# Antibody mutations at a helical surface of a CGNR zinc finger protein

An aspartate on one of the target's helices lies where the heavy-chain CDR loops of the starting antibody converge. The target is a CGNR zinc finger domain-containing protein from Actinomycetes, possibly a single domain of it, and the binder is an Fv. All structures and binding outcomes here come from structure prediction, and none is measured experimentally.

Target sequence: MDTAEARAIDEALLIDLLNTTPVVDDQPIDLLAGVADGRDWLSARGGTGSVEELRVCRAVRDDLQRVVRGEASPSSLRTYLDGLSRVPVLTDDALDWNLQVAEDRRLAARIVLAWAEIRETIPGALRPCANDECRLFLLDRSRAGTARWCSMATCGNKMKARRHRARAAGD

Starting Fv: VH: QVQLQQSDAELVKPGASVKISCKASGYDIEDYSMHWAKQKPEQGLEWIGYIYLSLGLIKYNEKFKGKATLTADKSSSTAYMQLNSLTSEDSAVYFCKRGWLGHWGQGTTLTVSS VL: DIQMTQSPASLSVSVGETVTITCRASENAVGSIAWYQQKQGKSPQLLVYAASKLADGVPSRFSGSGSGTQYSLKINSLQSEDFGSYYCQHLSWPSSTFGGGTRLEIK

Numbering runs sequentially along each chain and follows no antibody convention. The aspartate is target D37, which initially hydrogen bonds with heavy-chain D31, S33 and W100. The light chain reaches target I9, D16 and the stretch from S43 to G46. Each design is made from, and compared with, the baseline, meaning the best design so far.

## Light-chain G31Y

Light-chain G31Y leaves predicted binding about the same. The CDR-L1 glycine only grazes target A12, D16 and R45, whereas the tyrosine rests against I9, A12, L13 and R45 and hydrogen bonds to R45. Light-chain Y49 loses target A44. The added contacts bring no evident net gain, and the baseline stays.

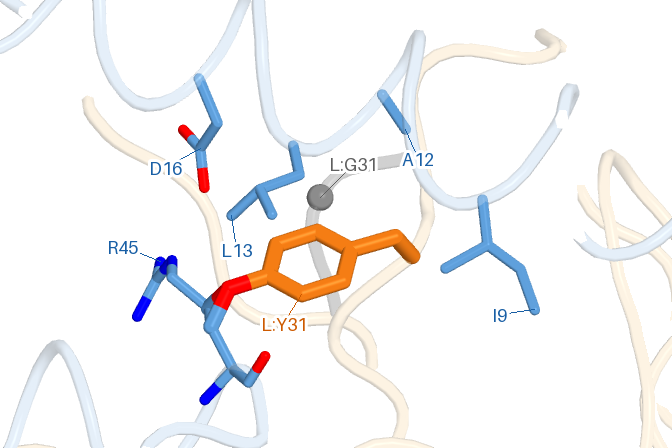
Light-chain G31Y beside target I9, A12, L13, D16 and R45, with the old side chain in gray, the new in orange and target residues in blue, as in all close-ups. Only one of the repeated predictions is pictured each time, with dashes for its possible hydrogen bonds; a bond that most other predictions lack is treated as absent in the text.

## Heavy-chain Y32V and Y52R

Together, heavy-chain Y32V and Y52R are disfavored by the calculation. In CDR-H1, Y32 covers target A36, D37 and D40, but the smaller valine reaches only A36. In CDR-H2, arginine keeps the tyrosine's contact with target D37, adding a salt bridge to it and a hydrogen bond to the target L31 backbone. Meanwhile, heavy-chain W100 and L101 lose hydrogen bonds to target D37 and D40, respectively. The charge pair apparently cannot offset these losses, although neither mutation can be blamed alone.

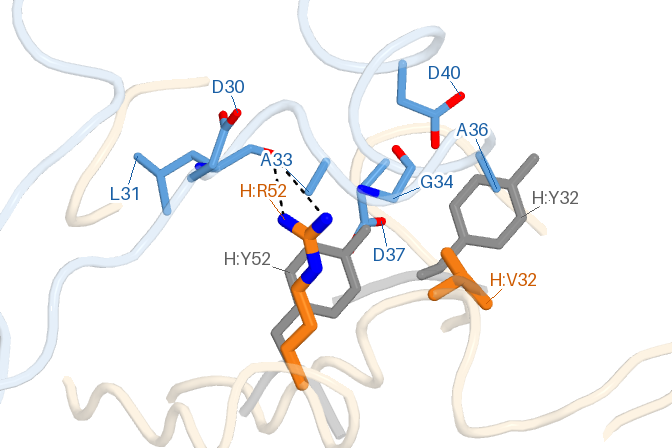
Heavy-chain Y32V and Y52R with target L31, A36, D37 and D40.

## Heavy-chain L101N

The calculation is largely indifferent to heavy-chain L101N. This CDR-H3 leucine lies against target S43 and A44. Asparagine gives up that packing, retains the backbone hydrogen bond to target D40 and adds a side-chain bond to it. The trade seems even, and leucine remains in the baseline.

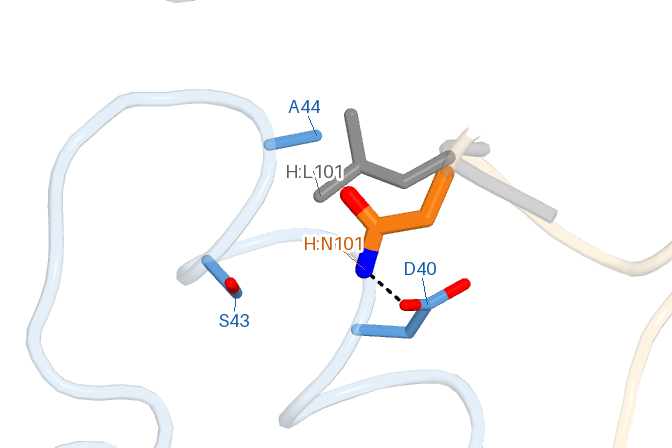
Heavy-chain L101N with target D40, S43 and A44.

## Heavy-chain Y52N and L55Y

Combining heavy-chain Y52N and L55Y makes little predicted difference. At position 52, a hydrogen bond to target D37 replaces ring packing. At position 55, also in CDR-H2, tyrosine settles on target I29 and L31, which leucine only brushes. Heavy-chain Y32 loses its packing on target D37, and W100 its hydrogen bond to it. Gains and losses may cancel, and the pair is not carried forward.

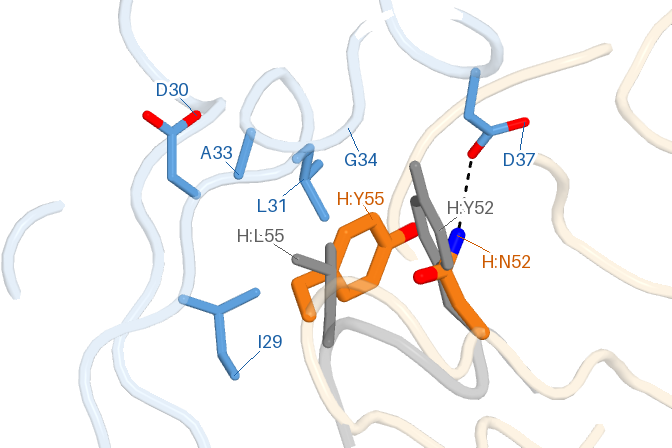
Heavy-chain Y52N and L55Y with target I29, L31 and D37.

## Light-chain V30G and G31Y

Light-chain V30G with G31Y gives a better predicted binder and becomes the baseline. Position 30 makes only marginal contact near target A12, as either valine or glycine, and the tyrosine now packs on target I9. Nearby, light-chain N28 gains hydrogen bonds to the backbone of target A8 and I9, while light-chain S32 releases target A44 and R45.

Because G31Y alone changes little, V30G matters in this pairing, although it is not tested by itself. Glycine's conformational freedom plausibly lets CDR-L1 settle differently against the target helix.

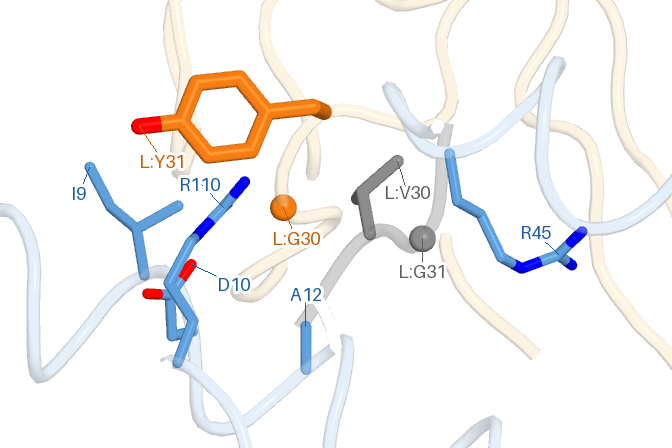
Light-chain V30G and G31Y near target I9, A12 and R45, with the old binder superimposed on the new pose.

## Light-chain A29I

The calculation favors light-chain A29I, and it joins the baseline. Both alanine and isoleucine make only glancing contact with target A12, so direct contact does not explain the result. Farther away, heavy-chain Y50, Y52 and L55 close on target L31, while light-chain W93 leaves target P22 and L31. The branched side chain may brace CDR-L1 and shift the whole Fv, allowing CDR-H2 to cover the target's leucine.

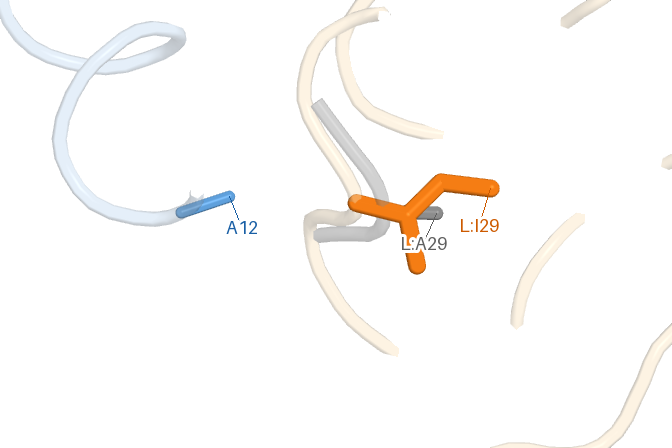
Light-chain A29I beside target A12.

## Heavy-chain D31G and Y32F

With heavy-chain D31G and Y32F, the Fv is a much poorer predicted binder. Glycine preserves the backbone hydrogen bond to target D37. Phenylalanine still covers target A36 and D40, but meets D37 through a backbone bond instead of packing. Heavy-chain S33 loses its side-chain bond to target D37, and heavy-chain Y50 and Y52 leave target L31. Added flexibility, the missing hydroxyl or both could be responsible, and the baseline is retained.

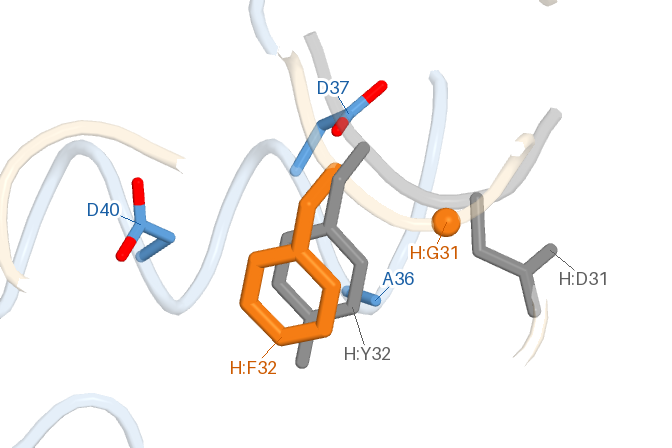
Heavy-chain D31G and Y32F with target A36, D37 and D40.

## Heavy-chain G102R

Heavy-chain G102R is neither clearly favored nor disfavored. The CDR-H3 glycine is only just within reach of target D40, and arginine finds no consistent partner. A positive charge near an acidic surface seems to offer little unless it can reach a carboxylate. The baseline keeps glycine.

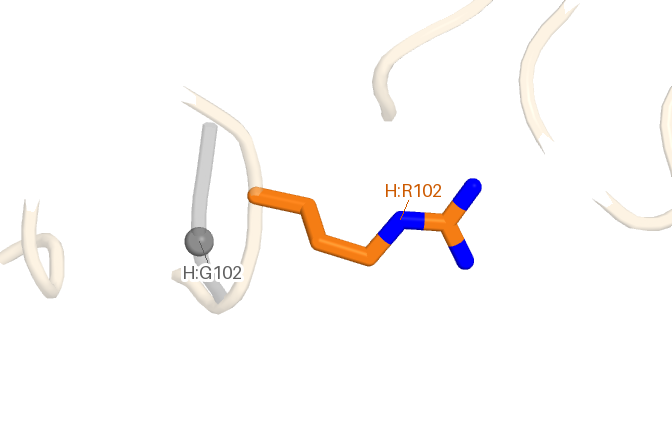
Heavy-chain G102R, with no target residue close enough to be drawn.

## Heavy-chain Y52S

A poorer predicted binder results from heavy-chain Y52S. The tyrosine now spans target L31 and D37, whereas serine holds neither. Neighboring heavy-chain Y50 and L57 also lose target L31 and I29, respectively. Serine is probably too short to engage this surface. The earlier tolerance of Y52N is compatible with that reading, since asparagine reaches D37 and is accompanied by L55Y. Y52 stays.

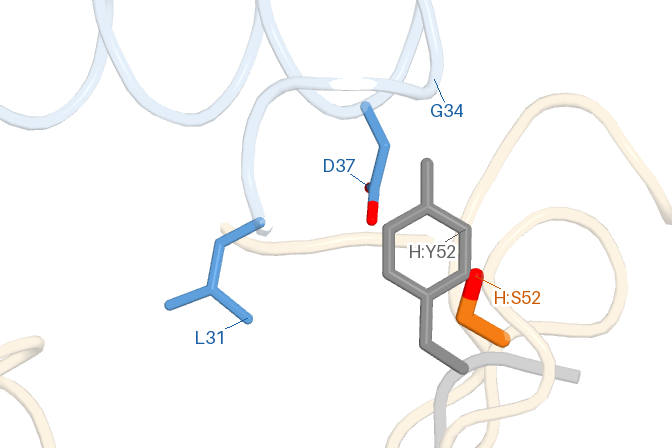
Heavy-chain Y52S with target L31, G34 and D37.

## Light-chain Y31D

Light-chain Y31D is strongly disfavored and is discarded. Aspartate still touches target I9, but substitutes a small, charged group for a ring beside a hydrophobic side chain, with the acidic target D10 nearby. Heavy-chain Y50, Y52 and L55 all release target L31, and light-chain W93 returns to it. This reverses the rearrangement seen with A29I, suggesting that CDR-L1 influences how both chains sit.

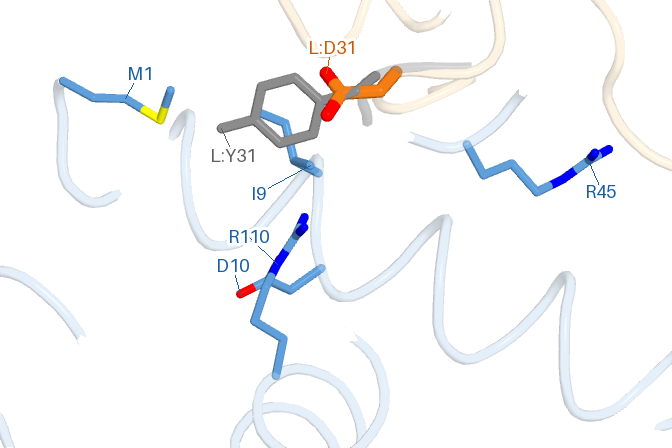
Light-chain Y31D near target I9, D10, R45 and R110.

## Heavy-chain Y52M and light-chain Y31F

Pairing heavy-chain Y52M with light-chain Y31F yields a far poorer predicted binder. Methionine loses the tyrosine's packing on target L31 and scarcely reaches D37. Phenylalanine keeps target I9 and adds R45, while heavy-chain Y50 and L55 come away from target L31. A flexible chain may be a poor substitute for the CDR-H2 ring, but the light-chain hydroxyl is removed too, so the cost cannot be apportioned. Both tyrosines remain in the baseline.

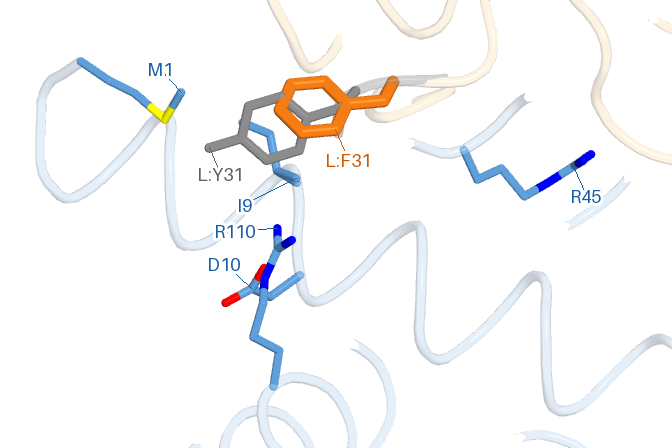
Light-chain Y31F near target I9, D10, R45 and R110.

## Heavy-chain S33Q and L101M

The calculation heavily disfavors heavy-chain S33Q with L101M. The CDR-H1 serine bonds to target D37 through both backbone and side chain, and glutamine keeps neither bond. Methionine preserves packing on target S43 and A44 but loses the backbone bond to D40, which both leucine and asparagine make. Glutamine may be too long for the space beside D37, though its effect is not isolated. Neither mutation is kept.

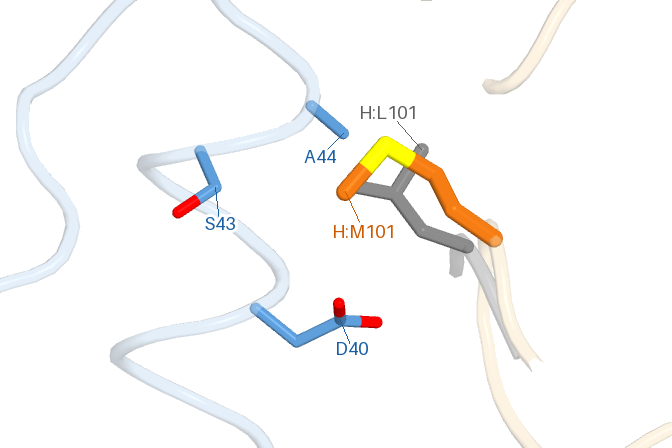
Heavy-chain L101M with target D40, S43 and A44.

## Heavy-chain W100Y

Predicted binding falls sharply with heavy-chain W100Y. The CDR-H3 tryptophan packs against target L31, D40 and W41 and hydrogen bonds to D37. Tyrosine retains D40 and W41, including the backbone bond to D40, but loses L31 and the bond to D37. Heavy-chain S33 also loses its side-chain bond to target D37. The indole, which stays in the baseline, appears to combine breadth with a well-placed donor in a way that a phenol cannot.

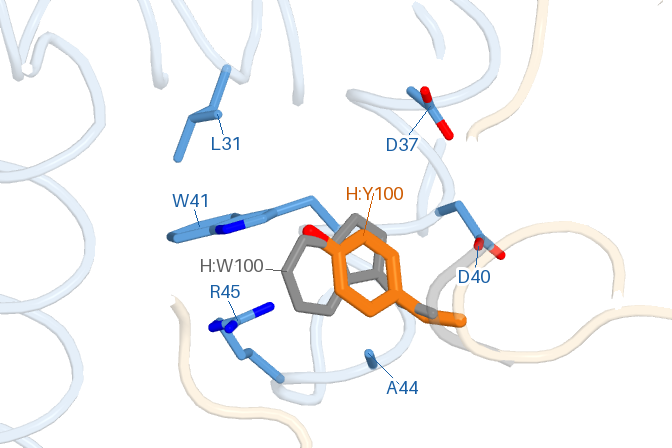
Heavy-chain W100Y with target L31, D37, D40 and W41.

## Light-chain S92D

Light-chain S92D makes a markedly poorer predicted binder and is not adopted. The CDR-L3 serine hydrogen bonds to target D16. Aspartate instead places a negative charge beside that carboxylate, while forming a salt bridge with target R45. Heavy-chain Y50 and Y52 also lose target L31. Repulsion and the missing hydrogen bond probably outweigh the new charge pair.

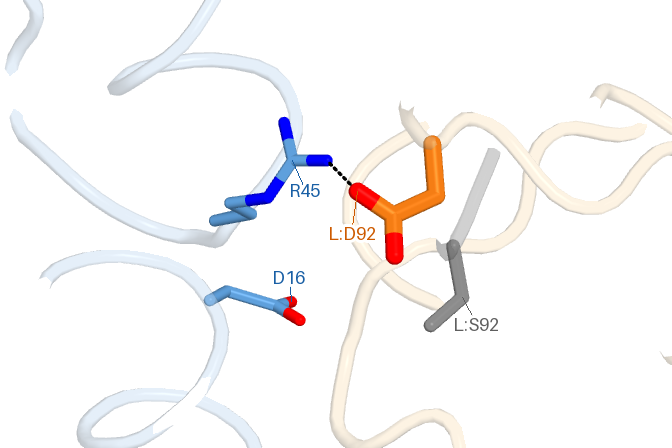
Light-chain S92D with target D16 and R45, the old binder superimposed on the new pose.

## Heavy-chain Y32R

Heavy-chain Y32R is strongly disfavored by the calculation, leaving the baseline unchanged. Arginine lies against target A36 and D37 but loses D40 and forms no salt bridge with either aspartate. Heavy-chain S33 loses its side-chain bond to target D37, and heavy-chain Y50 leaves target L31. Like valine and phenylalanine, arginine fails to reproduce the tyrosine's full packing, which suggests that fit matters more here than opposite charge.

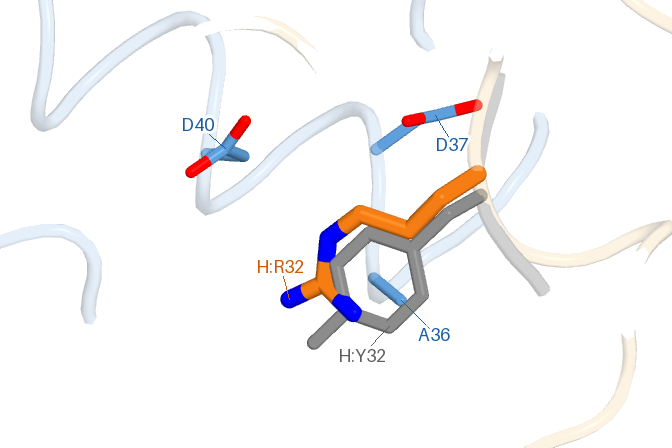
Heavy-chain Y32R with target A36, D37 and D40.

## The resulting design and the target's preferences

The best design carries light-chain A29I, V30G and G31Y, all in CDR-L1. It is a far better predicted binder than the starting Fv, and its interface is modelled with confidence.

Final Fv: VH: QVQLQQSDAELVKPGASVKISCKASGYDIEDYSMHWAKQKPEQGLEWIGYIYLSLGLIKYNEKFKGKATLTADKSSSTAYMQLNSLTSEDSAVYFCKRGWLGHWGQGTTLTVSS VL: DIQMTQSPASLSVSVGETVTITCRASENIGYSIAWYQQKQGKSPQLLVYAASKLADGVPSRFSGSGSGTQYSLKINSLQSEDFGSYYCQHLSWPSSTFGGGTRLEIK

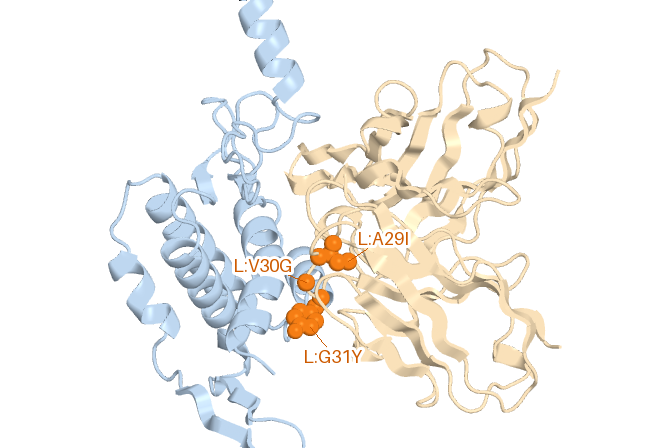
The final complex, with the target in pale blue, the binder in pale orange and side chains that differ from the start as orange spheres.

Around target D37 and D40, the predictions favor neutral hydrogen-bonding groups and aromatic packing: heavy-chain Y32, a small hydroxyl at heavy-chain S33, and the indole of heavy-chain W100, which also meets target W41. Heavy-chain position 101 accepts leucine or asparagine, both of which keep the backbone bond to target D40. Target L31 is best served by hydrophobic cover from heavy-chain Y50, Y52, L55, L57 and W100.

On the light chain, the predictions favor I29 and G30, probably for loop shape, with Y31 against target I9 and N28 bonding to the adjacent target backbone. Target D16 suits a neutral donor such as light-chain S92, supported by the backbone of light-chain W93.

The predictions argue against acidic residues at light-chain positions 31 and 92, and against giving up the rings at heavy-chain positions 32 and 52 without compensation or shrinking the one at 100. Although the site is acidic, no design that adds an arginine is a better predicted binder.